The target is a PqqD family protein from Microbacterium.

Target sequence: MKRVRPSDQCAVIDDDGVVYVAPLPDGPILVLDGVSALIWQTVCDSQIDDAVAYVADATGQRPEDIAGHVDAFVTDLVRRGALVVDDHG

Starting antibody Fv, with heavy (HC) and light (LC) chains each numbered sequentially: VH: EVQLVESGGGLVQPGRSLKLSCLASGSTSSLLSMKWIRQAPGKGLEWVASIFLRFSKTYYADTVKGRFTISRDNARNTLYLQMTSLRSEDTALYYCAATAIYNSYPVIDFWGPGTVVTVSS VL: EIVLTQSPTTMAASPGEKVTLNCLASSSVNYITWYQQKSGASPKLWIYGTSNLASGVPNRFSGSGSGTSYSLAISSMEAEDVATYYCLHKSYGARLTFGAGTKLELK

Modelled complex:
């Protein structure tokens, strides 16, 4: 899993378990809830070395069974400009 | 090898508050989440609350939501359960427990001995 | 919300008898975890991922099932197997559901 961080081109608000990601200066707001909010919070946390393990725990899934979903989520948000790859980990 | 030790149980009157603690020691870096699980006398296990250790996301059983708060002090390696508006049905042995990945499964692998809470007039 | 129904509530078995404890889920689940709890002790991880024995669990134990129907079996009852056995499912949001337990006694 590549290390990622929130794009500086987006405003991010975490409100009552829902993560809102708003591209600046304008653009459609991404609303992340449930598993999507969890994935965002774990992959963006610099203190978490293994985000997949945390998502596995929270969803009751095996790490290898949800790793692909986590990767697809991260890949999609990098493509949308909400996340940026941290090349140096 | 993780050791969990609960404290703070006791006898309290209905409507009162009590704060439980759980000290975690040993190889705690592998832990993903911690939990409170209770067992009323002669009854089965009941999940109360969970907290994810690195980002403090919390989850509660419906029976305690709004009355109990799970929290953690990372510096002290201590888990807390703040209980308010206590009722007689909250009487139980309260276990501190911790989840890690065990052979590719997220399981509750570590349990403390528990601390007794008695809510009685 | 998943409800786990364990049966029987209590079971007695003689040494050497085969024992089967059942756990029925109200809707399909991915796997079941089993915990053993002896009187006066904390629960111990016993079977994980439906069928895998935790470290130190005797080979006479087995777990099986899929969908909604799961079981824990003991091929030959021994006195040390006297305990209450709980099935557990973990769902989204770290929500844990325990069955009510089956108390296994020596006949």
């Amino acid at each position: 899993m590549k290390r990622v961080r929130p794009s500086d081109q987006c405003a991010v608000i975490d409100d009552d378990g829902v993560v809102y990601v708003a591209p600046l200066p304008d653009g459609p707001i991404l609303v992340l809830d449930g598993v999507s909010a969890l994935i965002w919070q774990t992959v963006c946390d610099s203190q978490i070395d293994d985000a997949v393990a945390y998502v596995a725990d929270a969803t009751g899934q095996r790490p290898e069974d949800i790793a692909g979903h986590v990767d697809a989520f991260v890949t999609d948000l990098v493509r949308r400009g909400a996340l940026v790859v941290d090349d140096h980990g | 090898e993780v050791q969990l030790v609960e404290s703070g149980g006791g006898l309290v009157q209905p409507g009162r508050s009590l704060k439980l603690s759980c000290l975690a020691s040993g190889s705690t870096s592998s832990l993903l989440s911690m939990k409170w699980i209770r067992q009323a006398p002669g009854k089965g296990l009941e999940w109360v609350a969970s907290i994810f250790l690195r980002f403090s996301k919390t989850y509660y059983a419906d029976t305690v939501k709004g009355r109990f708060t799970i929290s953690r002090d990372n510096a002290r390696n201590t888990l807390y359960l703040q209980m308010t508006s206590l009722r007689s049905e909250d009487t139980a042995l309260y276990y501190c427990a911790a989840t890690a990945i065990y052979n590719s499964y997220p399981v509750i692998d570590f349990w403390g001995p528990g601390t007794v809470v008695t809510v009685s007039s | 919300e998943i409800v786990l129904t364990q049966s029987p509530t209590t079971m007695a078995a003689s040494p050497g008898e085969k024992v089967t404890l059942n756990c029925l889920a109200s809707s399909s689940v991915n796997y079941i975890t089993w915990y053993q709890q002896k009187s006066g002790a904390s629960p111990k991880l016993w079977i994980y991922g439906t069928s895998n024995l935790a470290s130190g669990v005797p080979n006479r134990f087995s777990g099986s099932g899929s969908g909604t129907s799961y079981s824990l079996a003991i091929s030959s009852m021994e006195a040390e197997d006297v305990a209450t056995y709980y099935c557990l499912h973990k769902s989204y949001g770290a929500r844990l559901t325990f069955g009510a337990g089956t108390k296994l006694e020596l006949k």

Every structure and every effect on binding described here comes from computation, not from experiment.

## Step 1: HC 32 and LC 90

HC Leu32Val with LC Lys90Leu ranks far worse than the starting design. HC Leu32 originally rests against target Ala53, Tyr54 and Asp57, while LC Lys90 forms a salt bridge with that aspartate. Valine has less reach and leucine has no charge, so either could be responsible. The variant cannot be placed reliably on the target, leaving its contacts unknown.

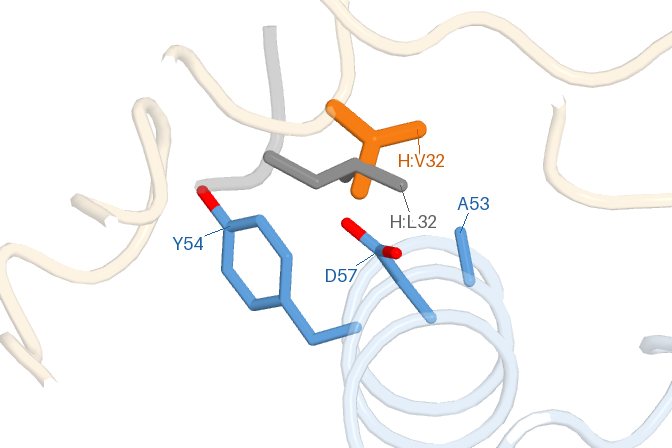
HC Leu32Val beside target Ala53, Tyr54 and Asp57, with the old side chain gray, the new one orange and target residues blue. These views use one predicted model apiece and draw its polar contacts as dashes; the discussion ignores those that don't recur across predictions.

## Step 2: HC 105 and 106

With HC Tyr105Asn and Pro106Thr, predicted affinity falls sharply. In the incumbent, the best design so far, the tyrosine lies against target Arg62 and the proline against target Ala56, Asp57, Gly60 and Gln61. No dependable complex emerges without them. Removing both rings may cost packing surface and loosen CDR-H3.

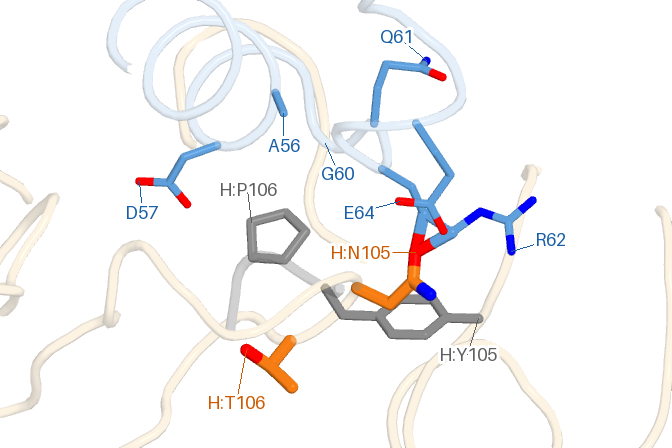
HC Tyr105Asn and Pro106Thr near target Ala56, Asp57, Gly60, Gln61 and Arg62.

## Step 3: HC 31 and 106

Pairing HC Leu31Lys with Pro106Thr is computed to be strongly unfavorable, and the binding geometry is uncertain. HC Leu31 only grazes target Tyr54 in the incumbent. Suspicion therefore falls on losing the well-packed proline, a change shared with step 2, although it is never tested alone.

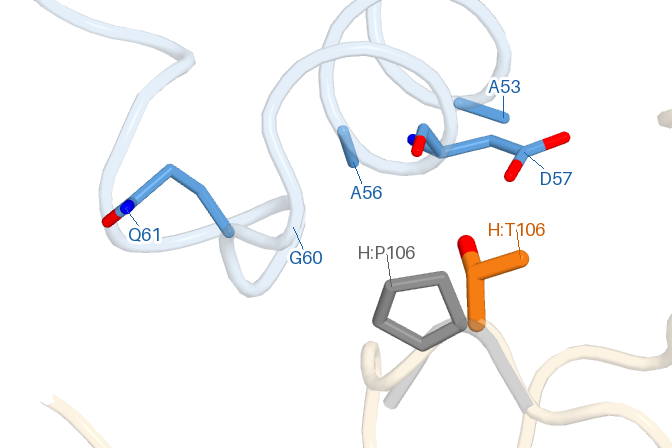
HC Pro106Thr, overlaid on the incumbent's pose, near target Ala56, Asp57, Gly60 and Gln61.

## Step 4: HC 54 and 104

HC Arg54Ile plus Ser104Asn ranks much worse and yields no convincing pose. The incumbent's arginine leans on target Ile48 and Tyr54, whereas its serine merely brushes target Arg62, Pro63 and Glu64. A short, branched isoleucine may fail to span the gap, or asparagine may crowd the loop.

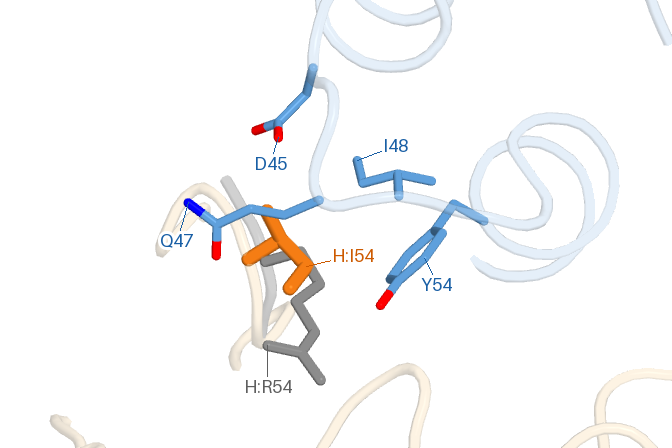
HC Arg54Ile with target Asp45, Gln47, Ile48 and Tyr54.

## Step 5: HC 101 and 105

Predicted affinity falls steeply with HC Ile101Thr and Tyr105Phe. The original side chains meet target Pro63 and Arg62, respectively. One replacement reduces nonpolar surface and the other removes a hydroxyl, but without a trustworthy model of the variant, contacts do not explain so large a loss.

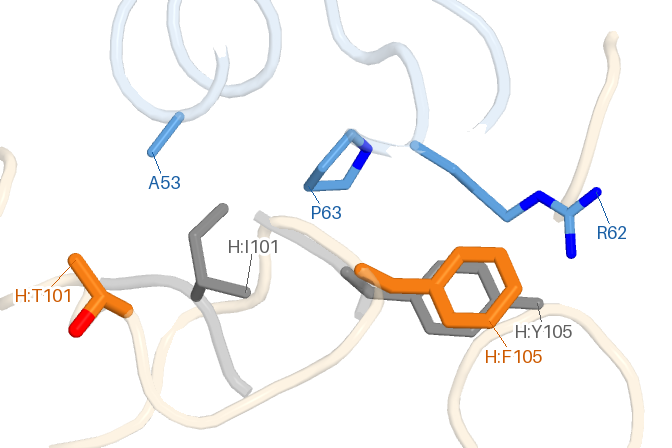
HC Ile101Thr and Tyr105Phe near target Ala53, Arg62 and Pro63.

## Step 6: HC 33 and 101

HC Ser33Thr with Ile101Pro ranks better and becomes the incumbent. Where isoleucine touches target Pro63, proline settles against target Asp50 and Ala53. HC Ser104 gains a hydrogen bond to target Asp50, HC Tyr105 reaches target Glu64, and HC Arg54 meets target Asp45.

There are costs: HC 33 loses its hydrogen bond to target Asp57, LC Ala94 its backbone bond to target Ala58, and HC Phe55 its contact with target Thr42. Proline plausibly shapes CDR-H3 for a better fit, though its contribution cannot be separated from threonine's.

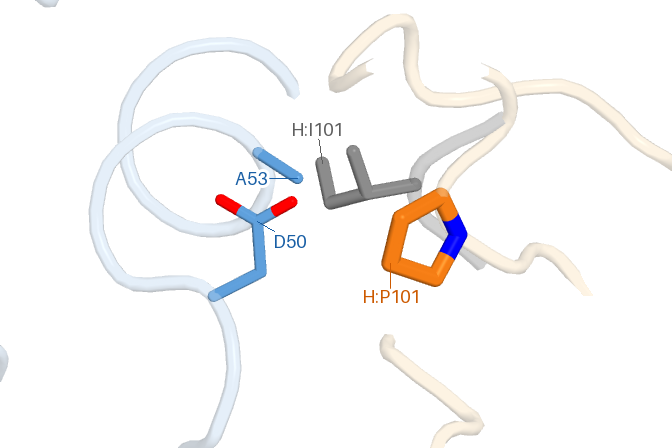
HC Ile101Pro beside target Asp50 and Ala53, with the old binder overlaid on the new pose.

## Step 7: HC 53 and 104

The combination of HC Leu53Ala and Ser104Trp is computed to be unfavorable. Tryptophan lies against target Pro63 but gives up serine's hydrogen bond to target Asp50, and alanine adds only a faint touch on target Tyr54. HC Phe52 and Arg54 also lose packing against target Asp57 and Asp45, respectively. Bulk seems a poor substitute for a well-placed hydroxyl.

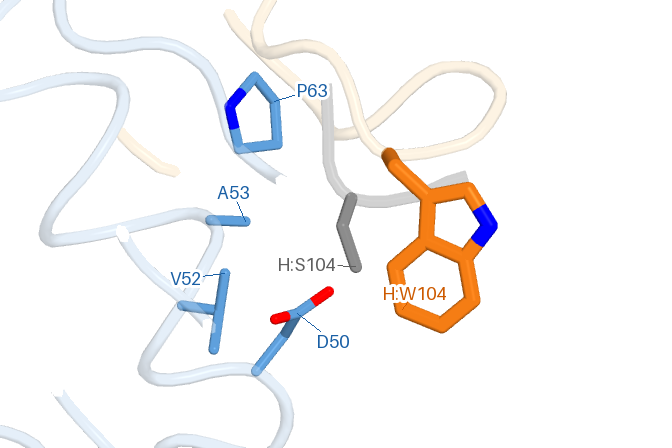
HC Ser104Trp among target Asp50, Val52, Ala53 and Pro63.

## Step 8: LC 92 and 94

With LC Tyr92Ser and Ala94Ser, predicted affinity rises, and both are carried forward. LC Ser92 keeps the contact with target Thr59, suggesting that a ring is unnecessary there. LC 94, previously just skimming the surface, now sits against target Asp57 and hydrogen-bonds to it, both backbone to backbone and through a further bond. These gains probably help, even as LC Lys90 loses its packing against target Gly60.

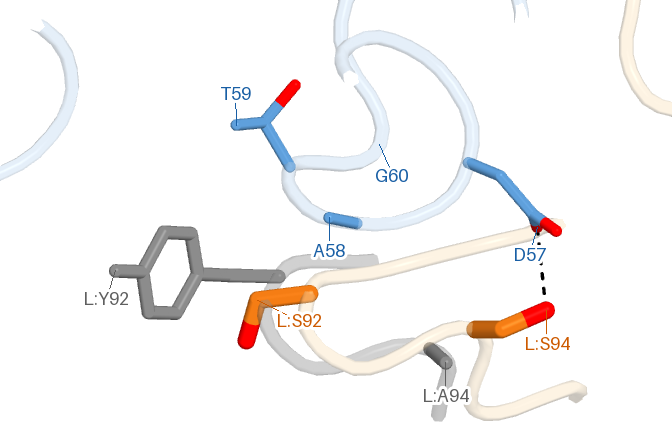
LC Tyr92Ser and Ala94Ser along target Asp57, Ala58, Thr59 and Gly60.

## Step 9: LC 91 and 94

LC Ser91Asn with Ser94Gly ranks worse. LC 91 stays at the margin with either side chain, but glycine at LC 94 loses the hydrogen bonds and close packing with target Asp57. Its missing hydroxyl and freer backbone are the likelier cause.

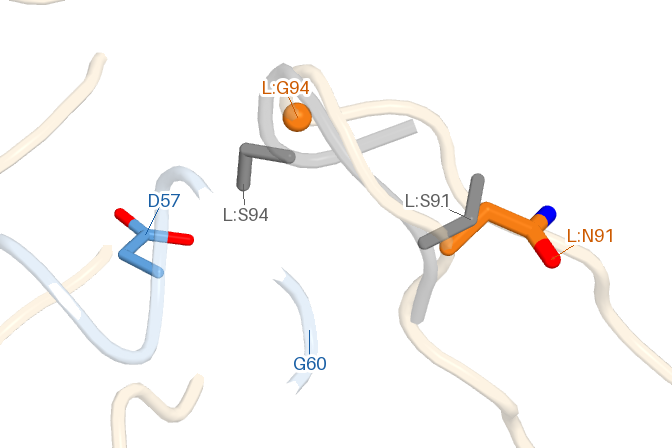
LC Ser91Asn and Ser94Gly near target Asp57 and Gly60.

## Step 10: HC 33 and 55

Predicted affinity falls when the reversion HC Thr33Ser accompanies Phe55Met. Methionine keeps contact with target Tyr54 and trades target Ile48 for Leu38, Gln41 and Thr42. HC Ser33 recovers its hydrogen bond to target Asp57, while LC Ser94 loses its own bonds to that residue. A gain on one chain may thus be outweighed by a loss on the other.

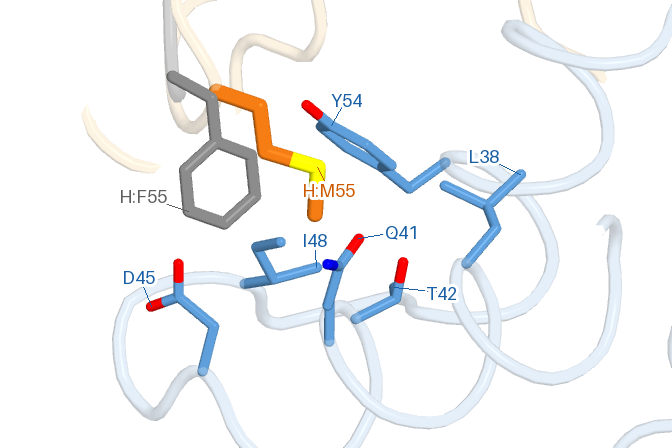
HC Phe55Met with target Leu38, Gln41, Thr42, Ile48 and Tyr54.

## Step 11: HC 32 and 55, LC 90

Together, HC Leu32Ile, HC Phe55Asp and LC Lys90Arg are computed to be favorable, giving a new incumbent. Isoleucine retains target Ala53 and Tyr54 and adds packing against Asp57, while arginine preserves the salt bridge. Aspartate at HC 55 largely withdraws from the target, so the phenyl ring appears dispensable in this combination.

Elsewhere, HC Ser104 gains contact with target Val52 and LC Tyr31 with target Pro63. HC Arg54 shifts its packing from target Asp45 and Gln47 to Gln41, and HC Tyr105 loses a hydrogen bond to target Arg62. No single replacement can take the credit.

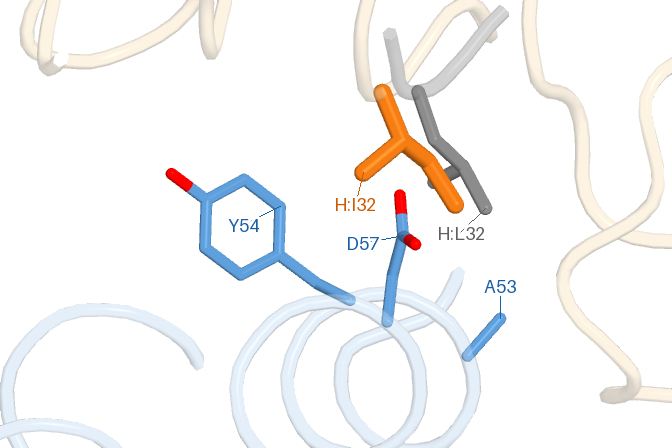
HC Leu32Ile beside target Ala53, Tyr54 and Asp57.

## Step 12: HC 55, 104 and 106

The variant with HC Asp55Ser, Ser104Arg and Pro106Ile ranks far worse and has no reliable placement. HC Asp55 has little contact to lose. HC Ser104, however, bonds to target Asp50, and HC Pro106 fits against target Ala56 and Asp57. Arginine could in principle pair with target Asp50, but the larger side chains may not fit this loop.

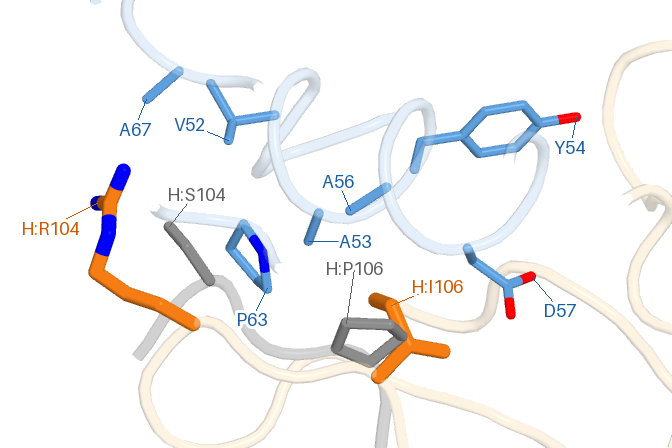
HC Ser104Arg and Pro106Ile near target Val52, Ala53, Ala56, Asp57 and Pro63.

## Step 13: HC 30 and 105, LC 92

HC Ser30Asn, HC Tyr105Pro and LC Ser92Asp bring a large fall in predicted affinity, with no credible complex. HC Ser30 is peripheral, but the incumbent's tyrosine covers target Pro63 and Glu64 and hydrogen-bonds to the latter, which proline's side chain cannot do. Aspartate at LC 92, beside target Thr59, may also be repelled by this acidic surface.

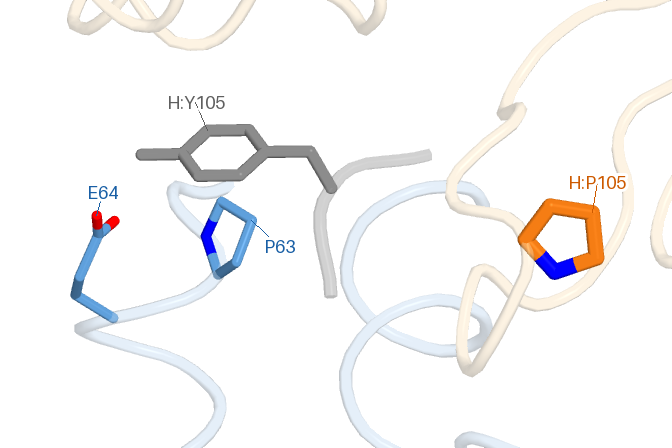
HC Tyr105Pro, overlaid on the incumbent's pose, beside target Pro63 and Glu64.

## Step 14: HC 99 and 101, LC 91

With HC Thr99Ser, HC Pro101Met and LC Ser91Arg, the design ranks worse. Methionine meets target Asp50 and Ala53 just as proline does, and the other two positions remain marginal. The damage may be indirect: HC Thr33 loses a hydrogen bond that it makes to target Asp57 in the incumbent, and LC Ser94 loses its packing there.

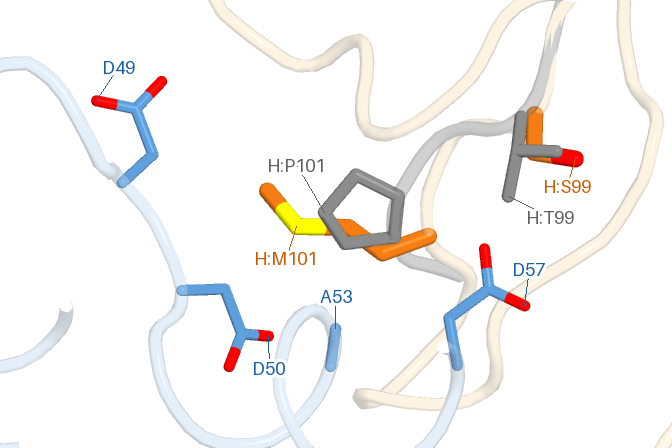
HC Thr99Ser and Pro101Met with target Asp49, Asp50, Ala53 and Asp57.

## Step 15: HC 104 and LC 90

HC Ser104Ile with LC Arg90Asn is computed to be highly unfavorable, and its pose is unresolved. Isoleucine lacks the hydroxyl that suits target Asp50, and neutral asparagine cannot form a salt bridge with target Asp57. Depriving both carboxylates of a partner plausibly explains the result.

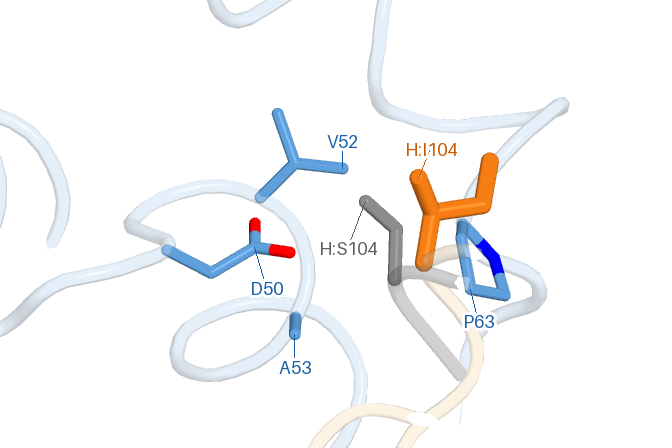
HC Ser104Ile among target Asp50, Val52, Ala53 and Pro63.

## The resulting design

The best design is the incumbent from step 11, which ranks far better than the start. It carries HC Leu32Ile, Ser33Thr, Phe55Asp and Ile101Pro, with LC Lys90Arg, Tyr92Ser and Ala94Ser.

Final sequence: VH: EVQLVESGGGLVQPGRSLKLSCLASGSTSSLITMKWIRQAPGKGLEWVASIFLRDSKTYYADTVKGRFTISRDNARNTLYLQMTSLRSEDTALYYCAATAPYNSYPVIDFWGPGTVVTVSS VL: EIVLTQSPTTMAASPGEKVTLNCLASSSVNYITWYQQKSGASPKLWIYGTSNLASGVPNRFSGSGSGTSYSLAISSMEAEDVATYYCLHRSSGSRLTFGAGTKLELK

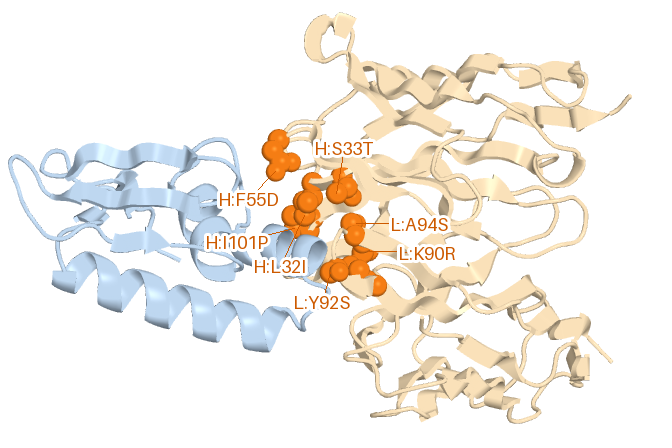
The final complex, with the target pale blue, the binder pale orange and side chains that differ from the start as orange spheres.

## What the target wants

The predictions favor surrounding target Asp57 from both chains: a positive charge at LC 90, small hydroxyl-bearing residues at HC 33 and LC 94, and nonpolar packing from HC Ile32, Phe52 and Pro106. The target's neighboring acids also find partners, with HC Arg54 forming a salt bridge to Asp45, HC Ser104 bonding to Asp50, and HC Tyr105 to Glu64. Proline at HC 101 suits the surface at target Ala53, while LC Asn30 and Gly93 bond to the target backbone at Gly60 and Ala58. Aromatic rings appear unnecessary at HC 55 and LC 92.

Because the replacements come in groups, each positional preference is an inference. Within that limit, the predictions disfavor neutralizing LC 90, enlarging HC 104, placing glycine at LC 94, and replacing HC Arg54, Tyr105 or Pro106.